The starting design was a 70-residue helical minibinder, modelled with its first two helices lying across a largely helical patch of type III pantothenate kinase from Stutzerimonas urumqiensis. All structures and changes in binding described here were computed, not measured.

Target sequence: MILELDCGNSAIKWRMIDGASLVVHRGRAVDLESLIAQIADLSEAVSRCRLVSVRGLEQTRLIVDGIRALAISPEVVTPAATLRGVVNGYDDYSRLGLDRWLALVAAFNRCRAACLVIDIGTAVTVDYVDASGQHLGGYIAPGLPMLRQLIVQYAASVSLPQREREVLQSNFAPARSTSPAVESGCYLMLRAFLNERLSQADSELAASYQVFVTGGDATIMNGHPDVIIAEDLVLEGLALALP

Starting binder: SPPPMTAKQFKKILLAVVRVVTRAGDPDLAKAAFELAYELRKNGASRKEAVESRRRLLSGSGFLEEFAKL

Modelled complex:
Amino acid sequence: MILELDCGNSAIKWRMIDGASLVVHRGRAVDLESLIAQIADLSEAVSRCRLVSVRGLEQTRLIVDGIRALAISPEVVTPAATLRGVVNGYDDYSRLGLDRWLALVAAFNRCRAACLVIDIGTAVTVDYVDASGQHLGGYIAPGLPMLRQLIVQYAASVSLPQREREVLQSNFAPARSTSPAVESGCYLMLRAFLNERLSQADSELAASYQVFVTGGDATIMNGHPDVIIAEDLVLEGLALALP
Amino acid sequence: SPPPMTAKQFKKILLAVVRVVTRAGDPDLAKAAFELAYELRKNGASRKEAVESRRRLLSGSGFLEEFAKL
Repeated sequence: MILELDCGNSAIKWRMIDGASLVVHRGRAVDLESLIAQIADLSEAVSRCRLVSVRGLEQTRLIVDGIRALAISPEVVTPAATLRGVVNGYDDYSRLGLDRWLALVAAFNRCRAACLVIDIGTAVTVDYVDASGQHLGGYIAPGLPMLRQLIVQYAASVSLPQREREVLQSNFAPARSTSPAVESGCYLMLRAFLNERLSQADSELAASYQVFVTGGDATIMNGHPDVIIAEDLVLEGLALALP
Repeated sequence: SPPPMTAKQFKKILLAVVRVVTRAGDPDLAKAAFELAYELRKNGASRKEAVESRRRLLSGSGFLEEFAKL
């Protein structure tokens, strides 16, 4: 099996794929301890490992060294100016987050057309790729976890006992208590931002473009008829970068 | 001589190493501890040998008290 690791700032997303690229196992680990606990029993079946990390050098090395203790030698993705017909649009291509880079490469390779790539996680990222494969740049904004955390941190009277989906999805009428007011407000801010980025795609991209949505909170976009929900988009790009 | 570690025993020792090196925040100690764990498993070390070798590695790190509970 091939082990693939997407080492994000908040979690490590992983999967094991077979020779036909079918997902055999998958998981999410909040730290290296949880990761080792989840994969150690499967490690003898792993013949190859692909790794992307947006963490700092020390944290990435900690993960790599820990995985090597399981007799797994990770191949680590590095920044690139071009990949699979996509041109990195940052002024310094090494400064684009590798998670954003791999996601937009995967999206363009799925459709071979202009596309908008949205990752809704702890942070929200939006990236524009034109029909020629040119990355035009994008945006980084706080996601629901960060927005909620900021309010709790700086509003001494606010207590949010849970971040349950039923609170986020119940309704958006003006809330009559603090917890729903916070949860609905953060959701509406994010939705308004995303709706504006979708409108912007009409002027930034060709008349025909695809919208890809990934990340833990991708379900925010379920009401939008023209979006493609792609659960493992970064890992898909990782396989393209390290074939 | 004692039998080599089982995969289950190795997993427990490796998880204990992860906890200590994550708290220490010392990349060189972490690398050394993980390499030691790998070499002990590869060479068929017993659980007792692995625990003792890890305690010796950590003698210079200031975390001896936390490992005394292993």

From the binder's first helix, Leu14, Leu15 and Val18 covered a hydrophobic patch that included target Leu32, Ile36 and Leu70, while Lys11 and Arg19 formed salt bridges with target Asp41 and Glu33. From the second, Phe34 and Tyr38 lay around target Ala69, with Pro27, Lys31 and Arg41 meeting charged residues nearby. Each variant was built on and compared with the reference, meaning the best design up to that point.

For the Leu15Ile variant, binding probably stayed unchanged. Leucine had touched target Glu33, Ile36 and Ala37, and isoleucine kept all but Ile36. Another aliphatic side chain of the same size seemed tolerable here, but the reference kept leucine.

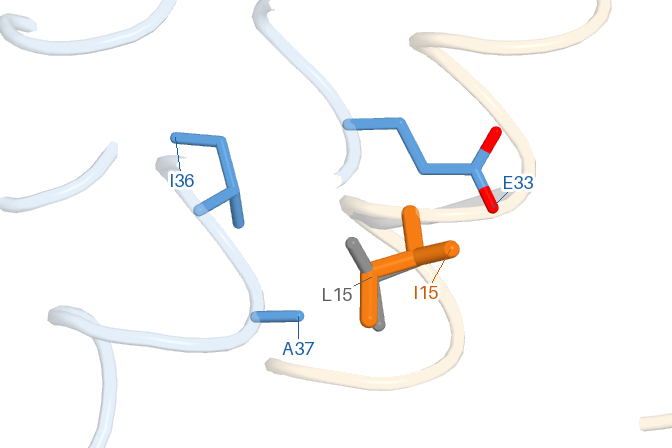
Leu15Ile beside target Glu33, Ile36 and Ala37, with the old side chain gray, the new one orange and target residues blue. Only one of the repeated predictions is pictured each time, with dashes for its possible hydrogen bonds; the text goes by what most predictions agree on, which may be fewer bonds.

The Phe34Leu variant showed poorer predicted binding. The ring had spanned target Leu32, Leu62, Asp65, Gly66 and Ala69, whereas the smaller leucine reached neither Leu32 nor Leu62. Losing those hydrophobic partners was the likely cost.

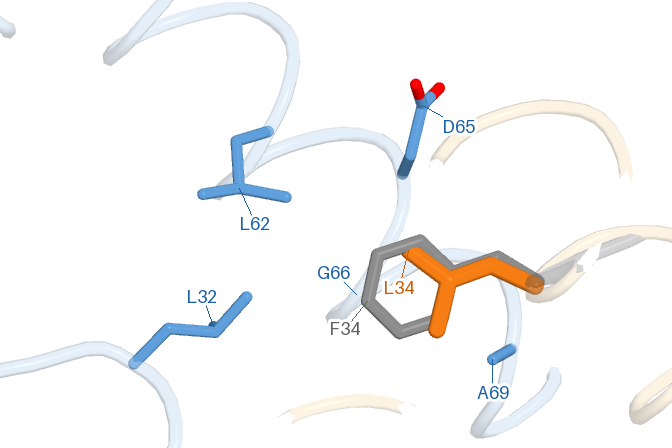
Phe34Leu with target Leu32, Leu62, Asp65, Gly66 and Ala69.

With Lys11Phe and Pro27Arg together, the binder was predicted to hold the target far more loosely. The model could not place it reliably, so the new contacts were unknown. Phenylalanine could not reproduce the lysine's salt bridge to target Asp41 or its hydrogen bond to the target's Ala37 backbone, and arginine replaced a compact proline beside target Glu58. Either edit could have been responsible.

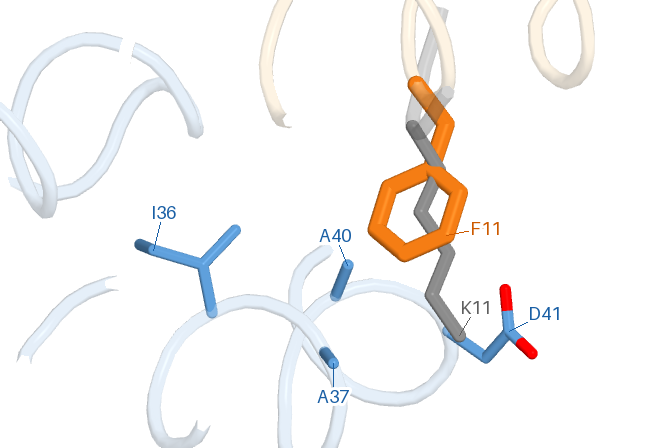
Lys11Phe with target Ile36, Ala37, Ala40 and Asp41.

The model estimated that Lys11Gly alone greatly diminished binding. The salt bridge and hydrogen bond disappeared, and glycine only grazed target Ala40. Binder Ala7 and Phe10 picked up contacts, while Lys31 lost target Asp65 and Phe34 lost target Ala69. The lysine appeared to be an anchor, although glycine may also have weakened the helix.

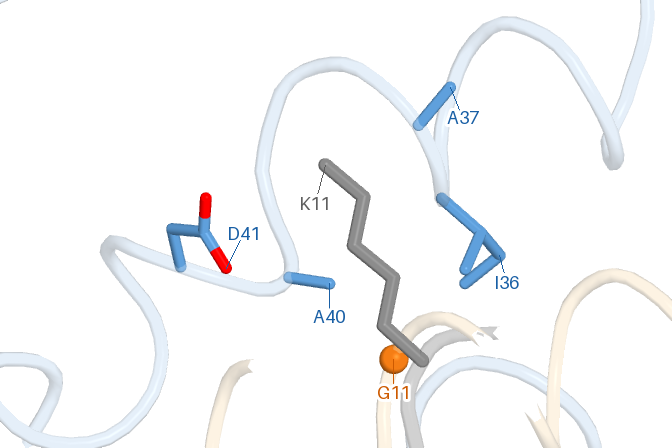
Lys11Gly with target Ile36, Ala37, Ala40 and Asp41.

For the variant combining Phe10Tyr and Lys31Thr, binding probably deteriorated. Tyrosine turned a glancing contact into a hydrogen bond with the target's Ala69 backbone. Threonine hydrogen-bonded to target Arg61 and Asp65, and removed a positive charge from beside Arg61. Binder Phe34, however, lost target Leu32, which may have outweighed the new polar contacts.

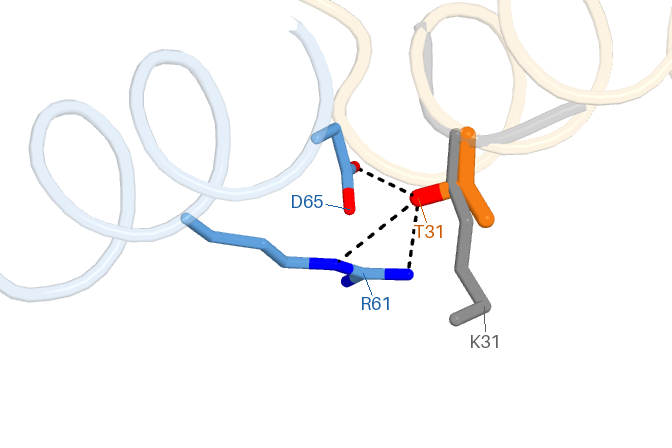
Lys31Thr with target Arg61 and Asp65.

The Leu14Met variant showed weaker computed binding. Both side chains touched target Ile36, Ala69 and Leu70, so the contacts did not explain the drop. Branched leucine may simply have fitted better than flexible methionine.

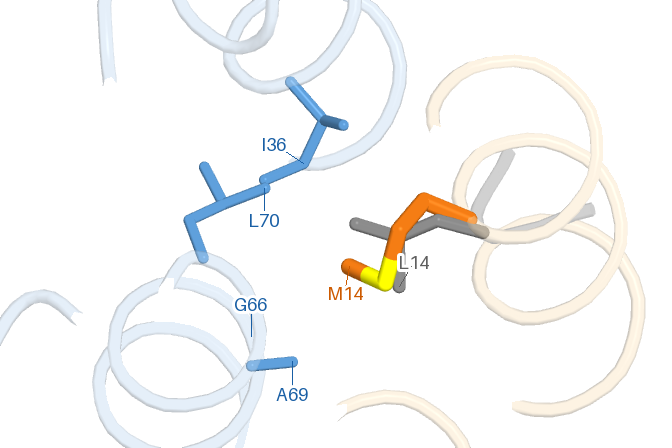
Leu14Met with target Ile36, Gly66, Ala69 and Leu70.

With Val18Thr, the binder was predicted to grip the target more tightly, and this became the reference. Threonine kept valine's contacts with target Leu32 and Glu33 and added Ile36. It has nearly the same shape as valine, with a hydroxyl replacing one methyl, which may suit a spot where hydrophobic residues border an acidic one. No new hydrogen bond appeared.

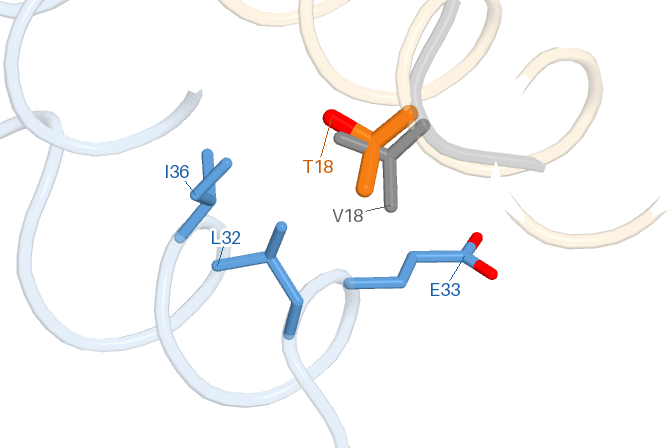
Val18Thr with target Leu32, Glu33 and Ile36.

The model estimated that Ser59Pro diminished binding. Neither residue made a lasting contact with the target from this binder loop. Proline restricts the backbone, so any effect was presumably indirect.

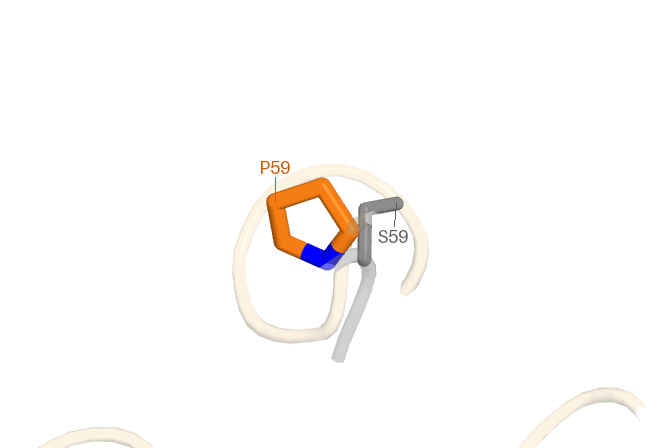
Ser59Pro, with no target residue close enough to be drawn.

For the Lys11Glu and Asp28Asn variant, binding probably weakened. Glutamate touched only target Ala40, giving up the lysine's backbone hydrogen bond and its pairing with target Asp41. Neutral asparagine lost the salt bridge that binder Asp28 had made with target Arg61. Both edits removed charge complementarity, and their shares could not be separated.

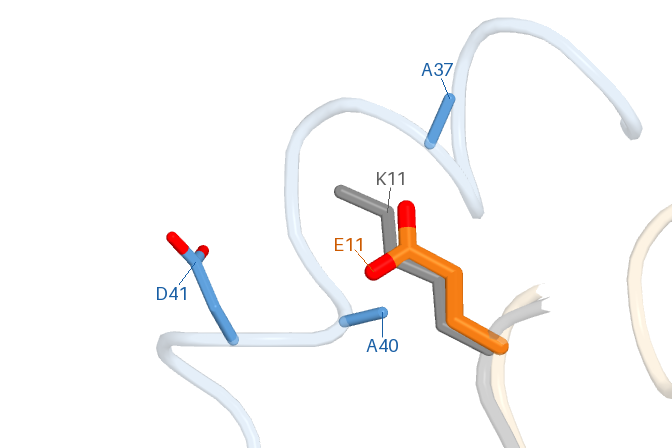
Lys11Glu with target Ala37, Ala40 and Asp41.

The variant carrying Ala37Leu and Glu39Asp in the binder's second helix showed better predicted binding and became the reference. Neither position held a steady target contact before or after, and binder Leu14 actually lost target Ala69. The contacts did not account for the gain, though a change in how the binder's own helices fitted together was possible.

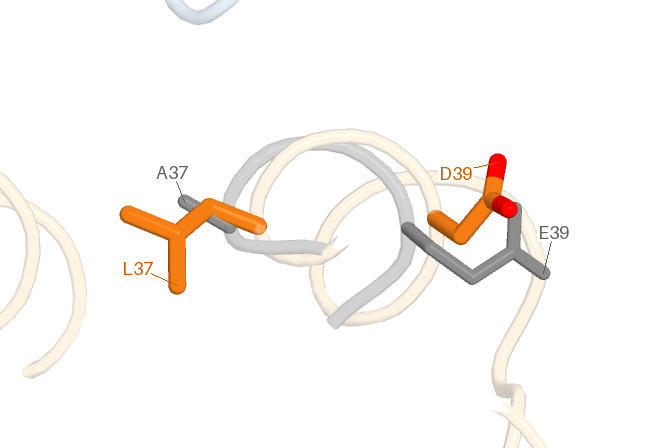
Binder edits Ala37Leu and Glu39Asp, with no target residue close enough to be drawn.

With Pro27Trp, the binder was expected to hold the target more loosely. Proline had simply rested against target Glu58, while tryptophan hydrogen-bonded to it and also reached target Leu62. Despite the added contact, the bulky ring may have fitted poorly, or proline may have helped set the start of the second helix.

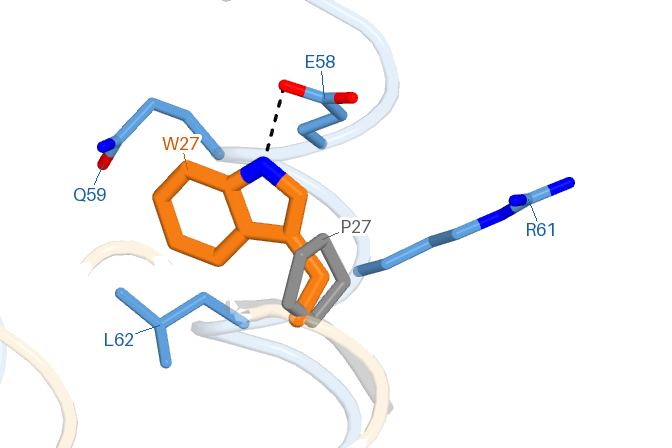
Pro27Trp with target Glu58, Gln59, Arg61 and Leu62.

The model estimated that Val17Ile, Ala24Ile and Ser59Pro together reduced binding. None of these positions engaged the target in either form. Binder Leu14 regained target Ala69, so the contacts offered no reason for the decline.

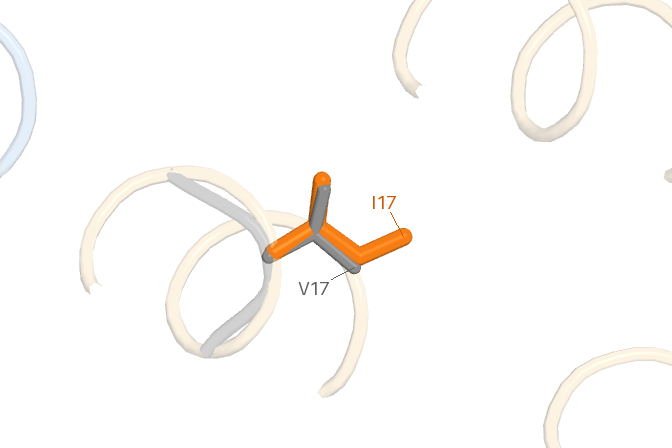
Val17Ile, with no target residue close enough to be drawn.

For the variant with Ile13Val, Arg54Ile and Arg55Asn, binding probably improved, and all three edits were carried forward. Position 13 lay in the first helix and the others in the third, all without steady target contacts before or after. The edits removed two positive charges and may have altered the binder's internal packing, but none could be credited individually.

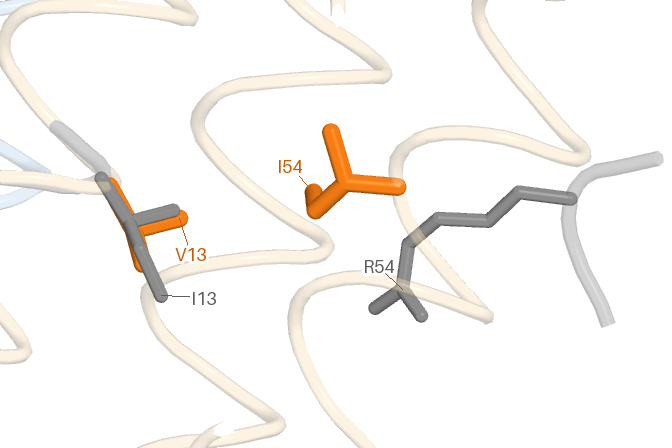
Ile13Val and Arg54Ile, with no target residue close enough to be drawn.

The Leu14Gln variant showed poorer modelled binding. Glutamine still touched target Ile36 and Leu70 and added a hydrogen bond to the target's Gly66 backbone. That bond probably did not repay the cost of putting a polar amide among hydrophobic side chains.

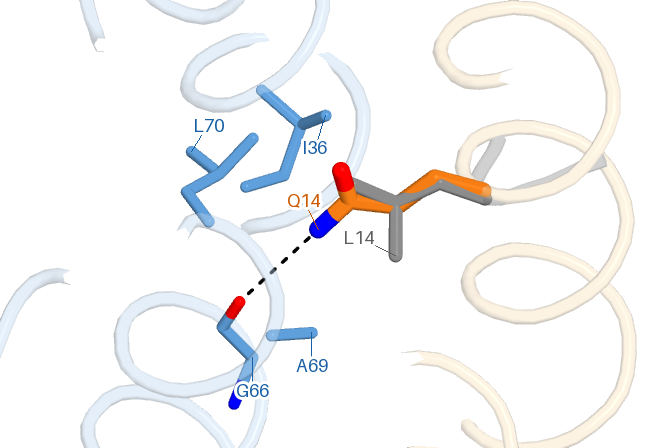
Leu14Gln with target Ile36, Gly66, Ala69 and Leu70.

With Leu14Tyr, Pro27Ile and Lys31Ser, the binder was predicted to bind more loosely. Tyrosine extended leucine's contacts to target Ala40 and Ala69 and hydrogen-bonded to the Gly66 backbone. Isoleucine reached beyond target Glu58 to Arg61 and Leu62, and serine hydrogen-bonded to target Arg61 and Asp65. Meanwhile, binder Leu15 lost target Glu33 and binder Thr22 lost target Leu62. The larger side chains may have disturbed their neighbors' fit, though no single edit could be blamed.

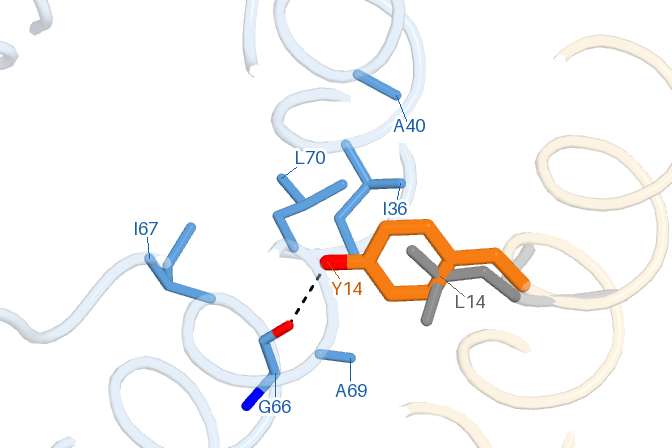
Leu14Tyr with target Ile36, Ala40, Gly66, Ile67, Ala69 and Leu70.

The model estimated that Thr18Arg, Lys31His and Tyr38Trp together sharply diminished binding. The binder shifted on the target. Arginine left threonine's site at target Leu32, Glu33 and Ile36 and hydrogen-bonded to the Ala69 backbone. Histidine met target Arg61 as well as Asp65, and tryptophan traded target Ala69 for Arg68, Ile72 and Ser73 while keeping Ala71. Binder Glu35 gained a salt bridge to target Arg68, but Lys11 lost its hold on target Ala37 and Ala40. A long, charged residue in threonine's small site could have forced the move, although the other edits may have contributed.

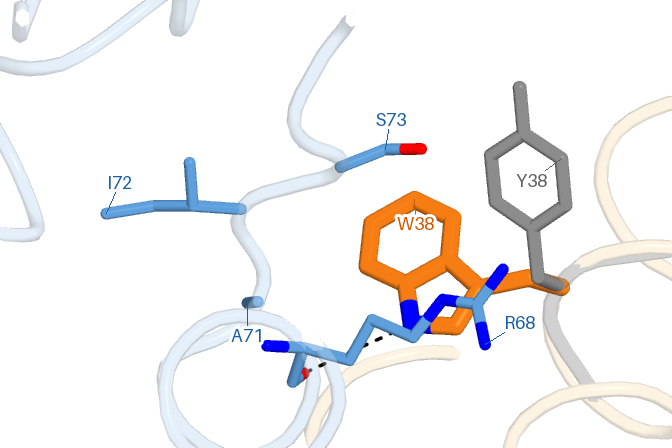
Tyr38Trp with target Arg68, Ala71, Ile72 and Ser73, the old binder laid onto the new pose.

For the Ser53Thr and Ser59Pro variant, binding probably remained about the same, and the reference stood. Neither the third-helix position nor the loop position engaged the target. The earlier penalty for Ser59Pro therefore seemed to depend on the surrounding sequence.

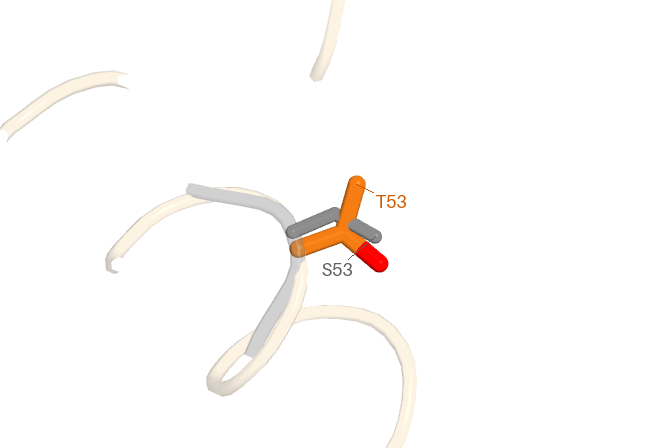
Ser53Thr, with no target residue close enough to be drawn.

The Arg41Glu variant showed essentially unchanged predicted binding and was not adopted. Arginine had formed a salt bridge with target Glu44 in the starting design but only brushed it by this stage, and glutamate made no steady contact. Tolerance of a charge reversal suggested that this pairing now contributed little.

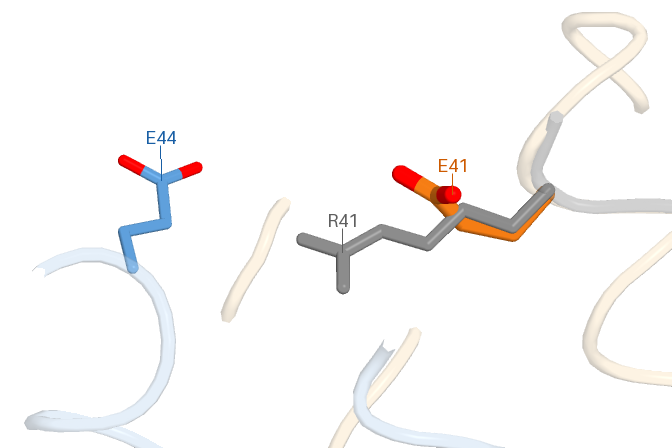
Arg41Glu with target Glu44.

The best design overall carried Ile13Val, Val18Thr, Ala37Leu, Glu39Asp, Arg54Ile and Arg55Asn. Its predicted binding was far better than that of the start, and its interface was modelled with confidence.

Final binder: SPPPMTAKQFKKVLLAVTRVVTRAGDPDLAKAAFELLYDLRKNGASRKEAVESINRLLSGSGFLEEFAKL

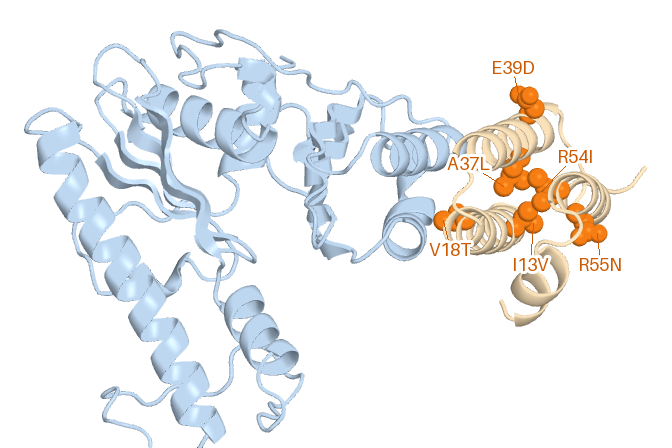
The final complex, with the target pale blue, the binder pale orange and side chains that differ from the start as orange spheres.

For this target, the predictions favored a closely fitted hydrophobic center on the binder: leucine at 14 against target Ile36 and Leu70, leucine or isoleucine at 15, a small threonine at 18, and a phenylalanine at 34 long enough to reach target Leu32 and Leu62. Around it they favored complementary charges, most clearly binder Lys11 facing target Asp41. The best design also kept Arg19 paired with target Glu33, Asp28 with target Arg61 and Tyr38 against target Ala69 and Ala71, though none of these was tested alone.

The changes to avoid, by the same predictions, were removing Lys11, shrinking Phe34, making position 14 polar or more flexible, and putting bulk in place of Pro27. Extra hydrogen bonds repeatedly came with weaker computed binding, so they were a poor reason to disturb a good fit. Positions away from the interface were worth varying, since most of the retained edits lay there.